# Redesigning an antibody against the surface composition regulator of Enterobacterales

Target sequence: MVNFEKLIIQYGDQYTDFAASTIAFMESQQKAINADEVTKNMPKEKRQFFKERLVHYRHIYRPQQ

Starting antibody Fv: VH: QVQLVQSGAEVKKPGSSVKVSCKASGYTFTDYRIHWVRQAPGQGLEWMGEILAFRGWTDYNQRFKGRVTITADESTSTAYMELSSLRSEDTAVYYCARGDLPNPQYLDIWGQGTLVTVSS VL: DIVMTQTPLSLSVTPGQPASISCRSSQSLEGFFGFSNVHWYLQKPGQSPQLLIYEVSNRFSGVPDRFSGSGSGTDFTLKISRVEAEDVGVYYCMQKEIFTGTFGQGTKLEIK

Computed backbone of the complex, before any changes:
Amino acid sequence: MVNFEKLIIQYGDQYTDFAASTIAFMESQQKAINADEVTKNMPKEKRQFFKERLVHYRHIYRPQQ
Amino acid sequence: QVQLVQSGAEVKKPGSSVKVSCKASGYTFTDYRIHWVRQAPGQGLEWMGEILAFRGWTDYNQRFKGRVTITADESTSTAYMELSSLRSEDTAVYYCARGDLPNPQYLDIWGQGTLVTVSS
Amino acid sequence: DIVMTQTPLSLSVTPGQPASISCRSSQSLEGFFGFSNVHWYLQKPGQSPQLLIYEVSNRFSGVPDRFSGSGSGTDFTLKISRVEAEDVGVYYCMQKEIFTGTFGQGTKLEIK
């Protein structure tokens, strides 16, 4: 399990957004990733922003047709 | 058509500043990063920094020690790179390039380059 | 900063023969979730750079299949199975994930 927590604590919302984009990309490539476990390892104050950005990137990467 | 079009060549004196523009078209400007890369005559590529217009988030190559400022204007889909305290070794072609959406940040679309010449 | 070191810096190749370019990083480039963040570019004479290979081994759209990439850790390689005249230019490896991106010095490829 990749743990973004240390980097998010150090670099804030920029790393939180990077994590969301990376997870959405991995999901689009059908790679094993547990987004819920990544969320649990985040600082609590970043979790809502992360979830919002994850939804955003999921819509961009997911086939819709 | 996805495109990055840069401002024209500039001639500058040492100690001055230059601001190069990069106008994007054909894609959603706020979803992608714009990177700046320079190339001195006969030399290789050097990454200068990047911006994500969504929040104006920037990251800079520390070798420039605060001389570089990268900005973006969402309303015109234009990124800017300003290099201050110019020296003769800043003579180079300056490229903007789009990073892929989302990370990893490979540079898939490049501007045509802007020659900046710094001379006394 | 992560230093990317290319070898050789110059190549002269007979058309139809293979070419190989190495890129070594100053530290391991295993990125988040196991993605390696190494990309390859070609700058043809008088042109802007163009993307060839992203994330070590993925060919970008429109890149001929004679180009391939491989590597892991600190050692990465670009191969051209049969060099053609249109392949002339300078090849750069690059690492970039979220922090400062860095390019190798470039490898100039010429036709003998």

The target, a surface composition regulator from Enterobacterales, offered a mostly helical site. The antibody's light-chain loops covered a hydrophobic patch that included target Phe4, Phe18, Phe25 and Met26. Heavy-chain CDR-H2 faced a more polar area around target Asp13, Gln14 and Asp17, while CDR-H3 lay against target Ser21, Phe25, Tyr57 and Ile60.

Nothing was measured in a laboratory: every structure and outcome was a computed prediction. Numbering is sequential along each chain and follows no antibody scheme.

## Trial 1: heavy-chain P104F and light-chain N37R

Heavy-chain P104F with light-chain N37R left the modelled interface about the same, and neither was kept. In CDR-H3, Phe104 rested against target Phe25 as proline had. In CDR-L1, Arg37 only grazed target Phe18 and Thr22, where asparagine had made no lasting contact. The added bulk found little new surface.

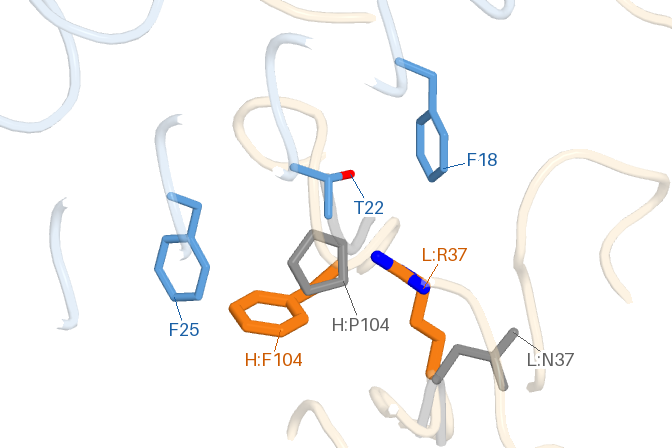
Heavy-chain P104F and light-chain N37R near target Phe18, Thr22 and Phe25, with old side chains gray, new ones orange and target residues blue. Each close-up shows one of several predicted models, with close polar atoms joined by dashes; the text follows the consensus of the predictions, so the two can differ.

## Trial 2: heavy-chain W57N and N103F

With heavy-chain W57N and N103F, the modelled interface deteriorated sharply, and the pair was dropped. Trp57 in CDR-H2 had covered target Asp13, Gln14, Asp17 and Phe49, whereas Asn103 in CDR-H3 had only skimmed the surface. The variant could not be placed reliably, so its contacts were unknown.

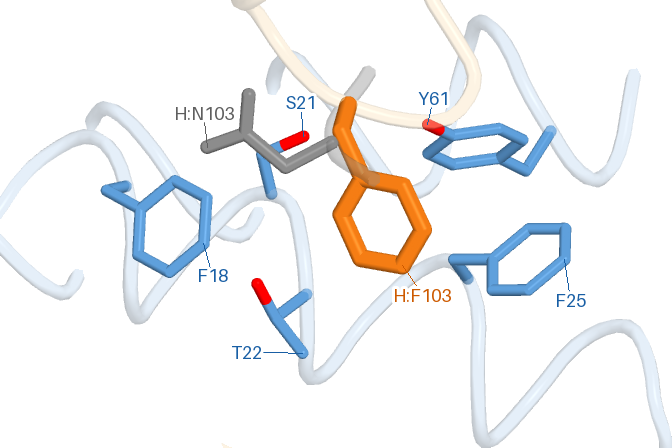
Heavy-chain N103F with target Phe18, Ser21, Phe25 and Tyr61.

## Trial 3: heavy-chain W57N

Heavy-chain W57N alone also made the modelled interface deteriorate sharply and was discarded. Again no dependable arrangement emerged, so this replacement was enough to account for the previous result. A small amide probably could not replace the broad indole ring lying across target Asp13, Gln14, Asp17 and Phe49.

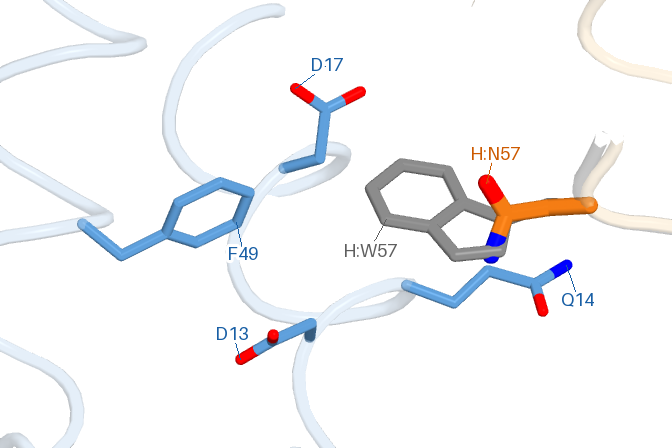
Heavy-chain W57N, laid onto the earlier design's pose, with target Asp13, Gln14, Asp17 and Phe49.

## Trial 4: light-chain F33V and F99Y

Light-chain F33V and F99Y made no clear difference to the modelled interface and were not retained. Val33 in CDR-L1 still reached target Val2, Phe4, Thr22 and Met26, though no longer Ile33. Tyr99 in CDR-L3 gave up phenylalanine's contact with target Tyr15. A new hydrogen bond from heavy-chain Asp100 to target Tyr61 may have helped offset the losses.

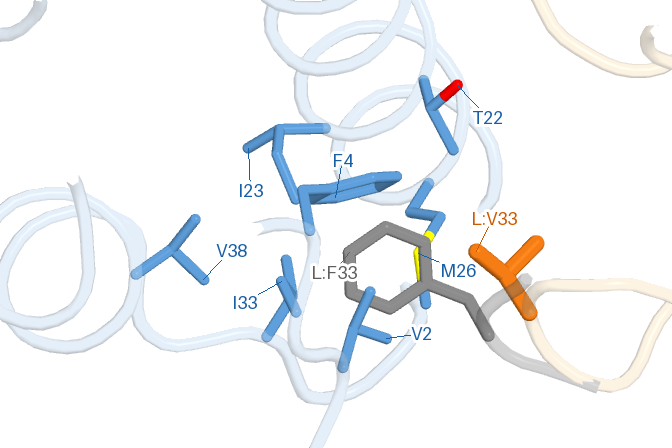
Light-chain F33V with target Val2, Phe4, Thr22, Met26 and Ile33.

## Trial 5: heavy-chain N103P

After heavy-chain N103P, the modelled interface held level, so the starting design stayed. Proline settled against target Thr22 and Phe25, replacing asparagine's glancing contacts. Neighbouring heavy-chain Pro102 gained contact with target Phe18 and a backbone hydrogen bond to Tyr61 but left Tyr57, apparently an even exchange.

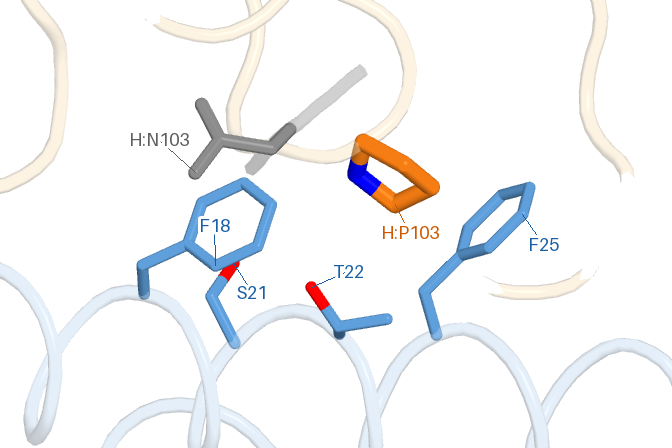
Heavy-chain N103P beside target Phe18, Ser21, Thr22 and Phe25.

## Trial 6: heavy-chain N103D and light-chain F32R

The modelled interface deteriorated with heavy-chain N103D and light-chain F32R, and both were dropped. Asp103 pressed against target Phe18 and Thr22. In CDR-L1, Phe32 had touched target Val2, Phe4, Leu7 and Phe18, but arginine kept only Leu7. Either charge may have been costly to bury against this largely nonpolar surface.

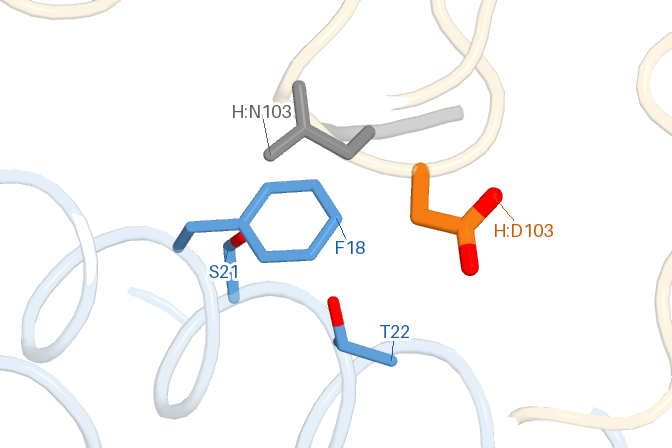
Heavy-chain N103D beside target Phe18, Ser21 and Thr22.

## Trial 7: heavy-chain R55L

Heavy-chain R55L caused the modelled interface to deteriorate and was set aside. Arg55 in CDR-H2 had formed a salt bridge with target Asp13, which neutral leucine could not supply. That loss was a plausible cause, although the variant's placement was too uncertain to inspect.

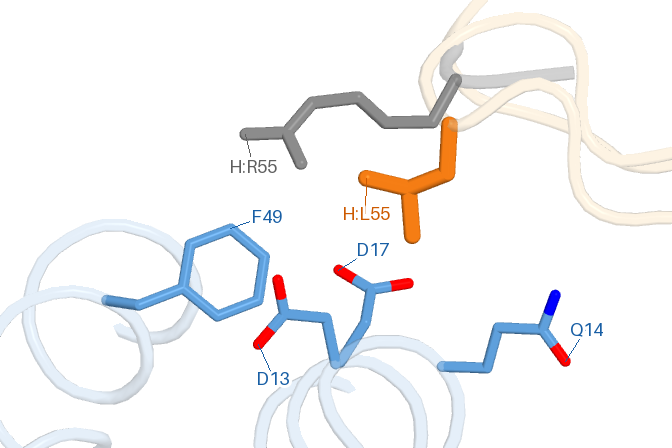
Heavy-chain R55L with target Asp13, Gln14, Asp17 and Phe49.

## Trial 8: heavy-chain D100E and light-chain F32R

Pairing heavy-chain D100E with light-chain F32R left the modelled interface essentially unchanged, and neither went forward. Glu100 in CDR-H3 lost aspartate's faint contact with target Tyr61, and Arg32 merely brushed target Val2 and Leu7. Because F32R was tolerated here, N103D became the likelier liability in trial 6, though it was never tested alone.

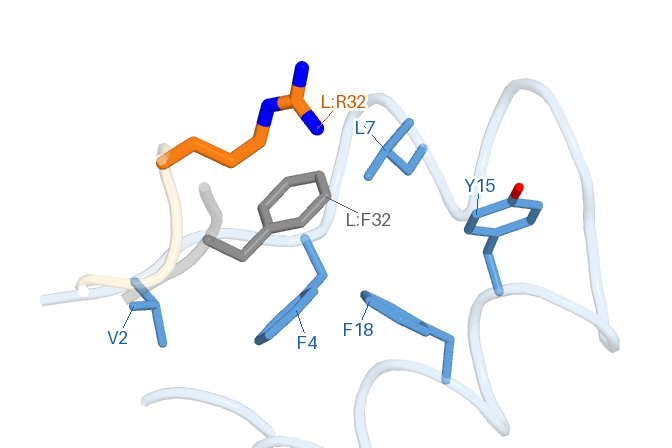
Light-chain F32R with target Val2, Phe4, Leu7 and Phe18.

## Trial 9: heavy-chain F54Y and light-chain I98P

Heavy-chain F54Y and light-chain I98P improved the modelled interface, giving the best design so far. Tyr54 in CDR-H2 kept the contact with target Arg53 and added Phe49. Pro98 in CDR-L3 held target Phe18 but released Tyr15, while light-chain Phe35 reached target Thr22 and light-chain Phe99 reached target Gln14. Broader packing may have helped, but neither replacement could be credited separately.

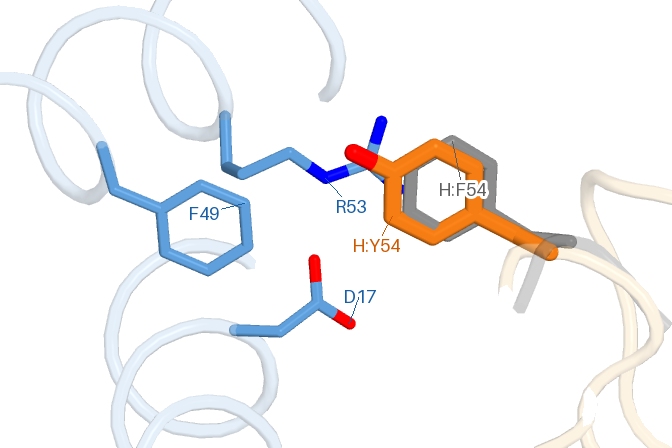
Heavy-chain F54Y near target Asp17, Phe49 and Arg53.

## Trial 10: heavy-chain T58N and P102W

Heavy-chain T58N and P102W brought a large deterioration in the modelled interface and were rejected. Thr58 in CDR-H2 had only grazed target Gln14, while Pro102 had nestled against target Phe25 and Tyr61. Tryptophan may have crowded that space or reshaped CDR-H3, but no trustworthy structure was available to check.

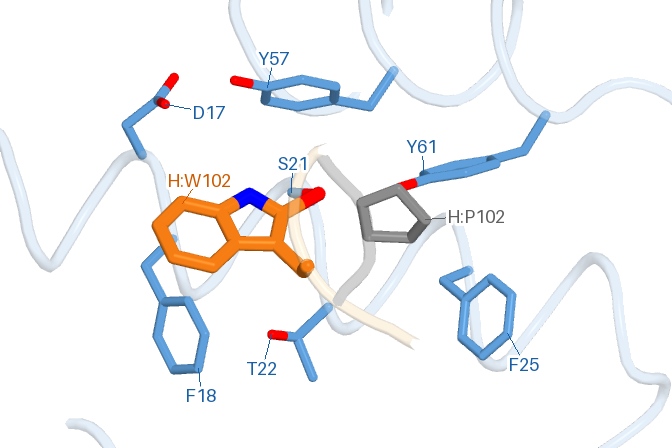
Heavy-chain P102W with target Phe18, Ser21, Phe25 and Tyr61.

## Trial 11: heavy-chain N103P

Heavy-chain N103P, tried on the best design so far, improved the modelled interface and was kept. Asparagine had lacked a stable contact here, whereas proline met target Thr22 and Phe25. Heavy-chain Pro102 gained packing with target Phe18 and backbone hydrogen bonds to Ser21 and Tyr61. Proline restricts the backbone and may have positioned its neighbour, though the level result in trial 5 showed that the benefit depended on the surrounding sequence.

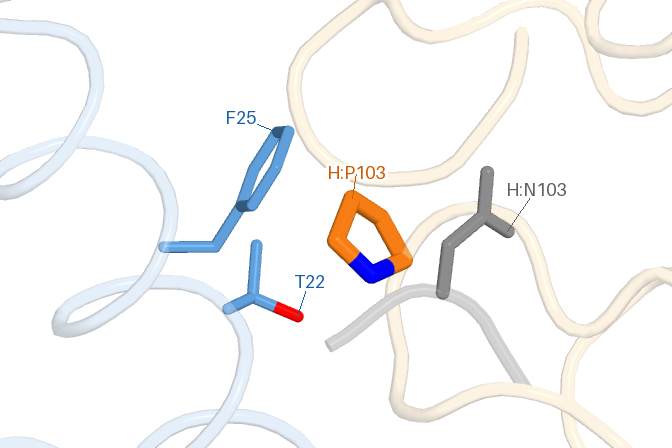
Heavy-chain N103P beside target Thr22 and Phe25.

## Trial 12: heavy-chain P103V and light-chain F33L

With heavy-chain P103V and light-chain F33L, the modelled interface deteriorated, so neither stayed. Val103 preserved contact with target Thr22 and Phe25, yet heavy-chain Pro102 lost its backbone hydrogen bonds, consistent with a shaping role for Pro103. Leu33 also lost phenylalanine's reach to target Phe4 and Ile23, so either change could have mattered.

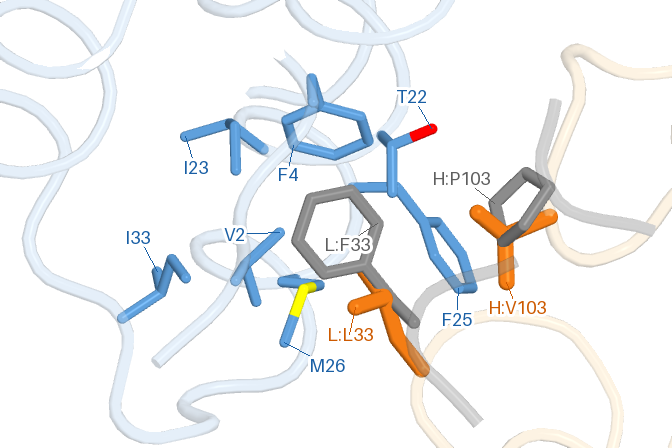
Light-chain F33L and heavy-chain P103V with target Phe4, Thr22, Ile23, Phe25 and Met26.

## Trial 13: heavy-chain L52K and light-chain G31D

Heavy-chain L52K with light-chain G31D improved the modelled interface, and both were carried forward. Leu52 in CDR-H2 had scarcely reached target Asp17; lysine formed a salt bridge with it and a hydrogen bond to target Tyr57. Position 31 in CDR-L1 made no lasting contact before or after, although nearby packing shifted. Lysine offered the more direct explanation, but its effect was not isolated.

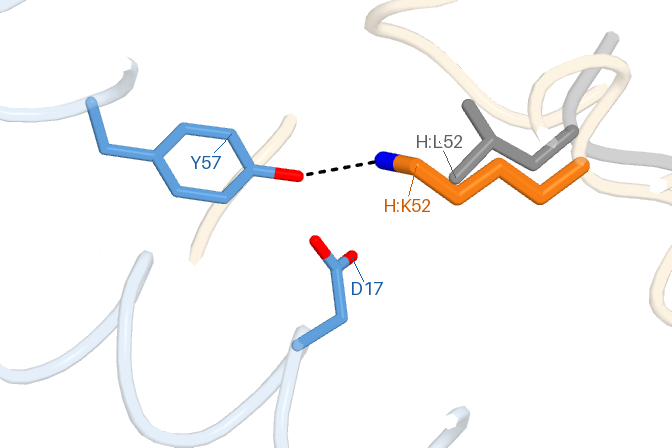
Heavy-chain L52K near target Asp17 and Tyr57.

## Trial 14: heavy-chain K52L and Y54F

The heavy-chain reversions K52L and Y54F made the modelled interface deteriorate and were not adopted. Leucine surrendered the salt bridge to target Asp17 and the hydrogen bond to Tyr57. Phe54 touched target Phe49 and Arg53 just as tyrosine had, which pointed to the missing lysine as the likelier cause.

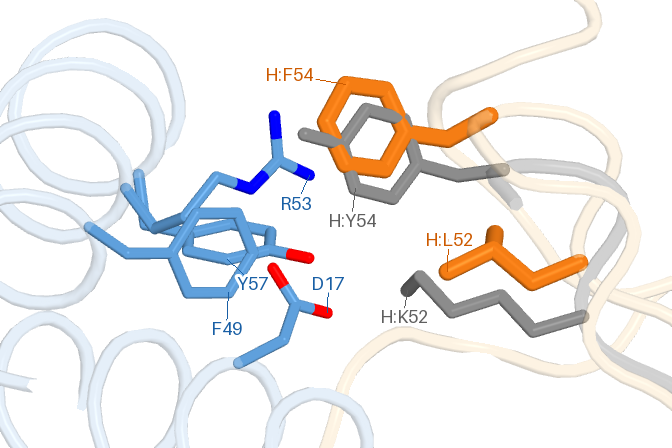
Heavy-chain Y54F and K52L with target Asp17, Phe49, Arg53 and Tyr57.

## Trial 15: heavy-chain D100N

Heavy-chain D100N had no appreciable effect on the modelled interface, and aspartate stayed. Neither side chain engaged the target consistently, which suggested that this CDR-H3 charge mattered little.

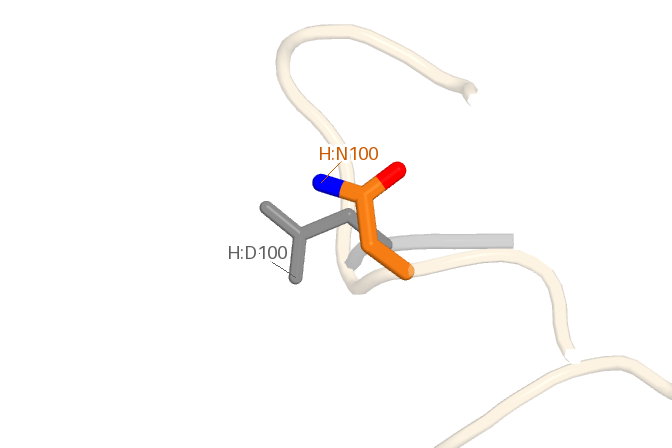
Heavy-chain D100N, with no target residue close enough to draw.

## Trial 16: heavy-chain D59L and light-chain F33V

After heavy-chain D59L and light-chain F33V, the modelled interface deteriorated, and the pair was discarded. Leu59 in CDR-H2 sat against target Tyr11 and Gln14, which aspartate had only brushed. Val33 kept target Thr22 and Met26 but lost Ala19 and Ile23. Since F33V had been tolerated in trial 4, the cost may have come from Leu59 or from the changed background.

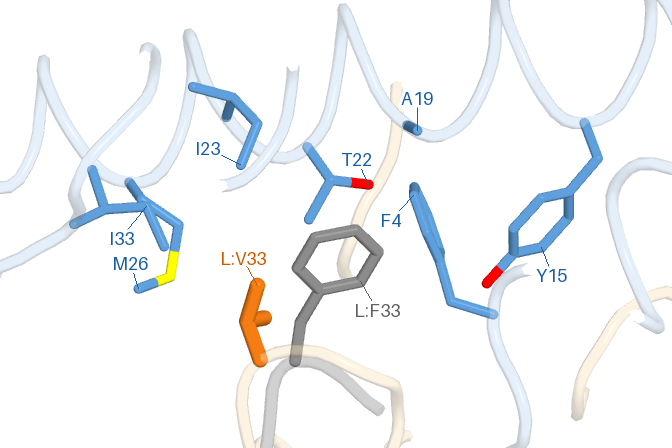
Light-chain F33V with target Ala19, Thr22, Ile23 and Met26.

## Trial 17: heavy-chain Y54F and P104G

Heavy-chain Y54F and P104G improved the modelled interface and entered the best design so far. Phe54 retained target Phe49 and Arg53, and neither proline nor glycine at 104 held a stable contact. Heavy-chain Lys52 even lost its salt bridge to target Asp17. The contacts did not explain the gain, though glycine may have let CDR-H3 relax.

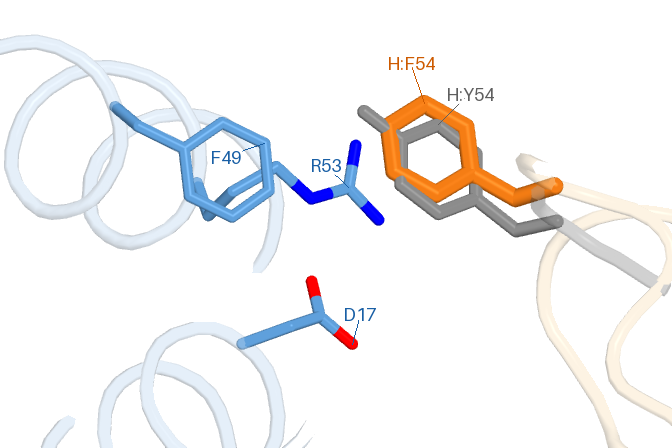
Heavy-chain Y54F near target Asp17, Phe49 and Arg53.

## Trial 18: heavy-chain D59A and P102M

Under heavy-chain D59A and P102M, the modelled interface deteriorated, and neither was kept. Ala59 lost the hydrogen bond that aspartate by then made to target Gln14. Met102 touched target Phe25 in place of Phe18 and Ser21 and lost the backbone hydrogen bonds to Ser21 and Tyr61. Heavy-chain Lys52 regained its salt bridge while Arg55 lost its own, suggesting a wider shift that could not be assigned to either replacement.

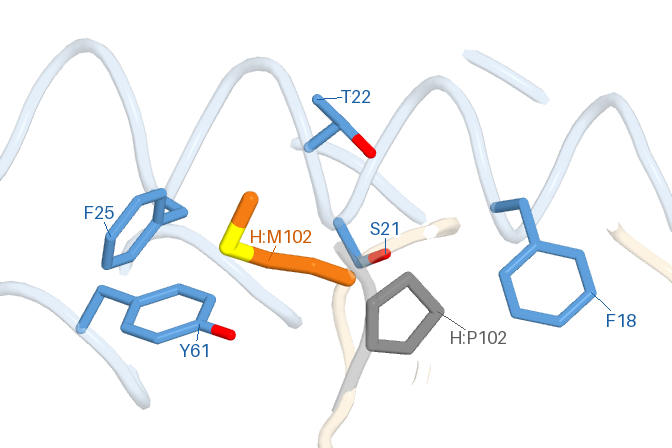
Heavy-chain P102M with target Phe18, Ser21, Phe25 and Tyr61.

## The resulting design

The overall best came from trial 17, with a modelled interface that was confidently predicted and greatly improved over the start. It carried heavy-chain L52K, N103P and P104G and light-chain G31D and I98P; heavy-chain position 54 had returned to phenylalanine.

Final sequence: VH: QVQLVQSGAEVKKPGSSVKVSCKASGYTFTDYRIHWVRQAPGQGLEWMGEIKAFRGWTDYNQRFKGRVTITADESTSTAYMELSSLRSEDTAVYYCARGDLPPGQYLDIWGQGTLVTVSS VL: DIVMTQTPLSLSVTPGQPASISCRSSQSLEDFFGFSNVHWYLQKPGQSPQLLIYEVSNRFSGVPDRFSGSGSGTDFTLKISRVEAEDVGVYYCMQKEPFTGTFGQGTKLEIK

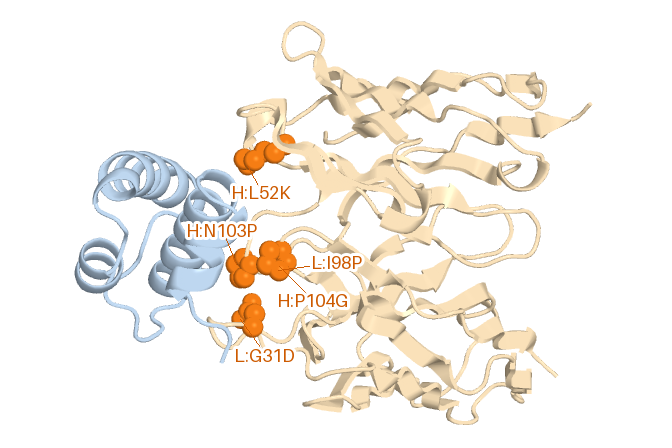
The whole final complex, with the target pale blue, the binder pale orange and side chains that differ from the start as orange spheres.

## What this target wants from a binder

In heavy-chain CDR-H2, the predictions favored aromatic rings beside positive charges. Trp57 across target Asp13, Gln14, Asp17 and Phe49, and Arg55 paired with target Asp13, had the clearest support, from single replacements. Paired replacements suggested Lys52 for hydrogen bonding to target Tyr57 and Asp59 for target Gln14, while either phenylalanine or tyrosine served at 54.

In heavy-chain CDR-H3, they favored Pro102 and Pro103, fitting compactly against target Phe18, Thr22 and Phe25 and presenting backbone to target Ser21 and Tyr61. On the light chain, hydrophobic Phe33, Phe35, Pro98 and Phe99 covered the target face from Tyr15 to Met26, although positions 32, 33 and 99 sometimes tolerated change.

The predictions argued against shrinking heavy-chain Trp57 to asparagine or exchanging Arg55 for leucine. Less certainly, since these changes came in pairs, they disfavored larger side chains at heavy-chain 102, aspartate or valine at 103, and nonpolar residues at 59.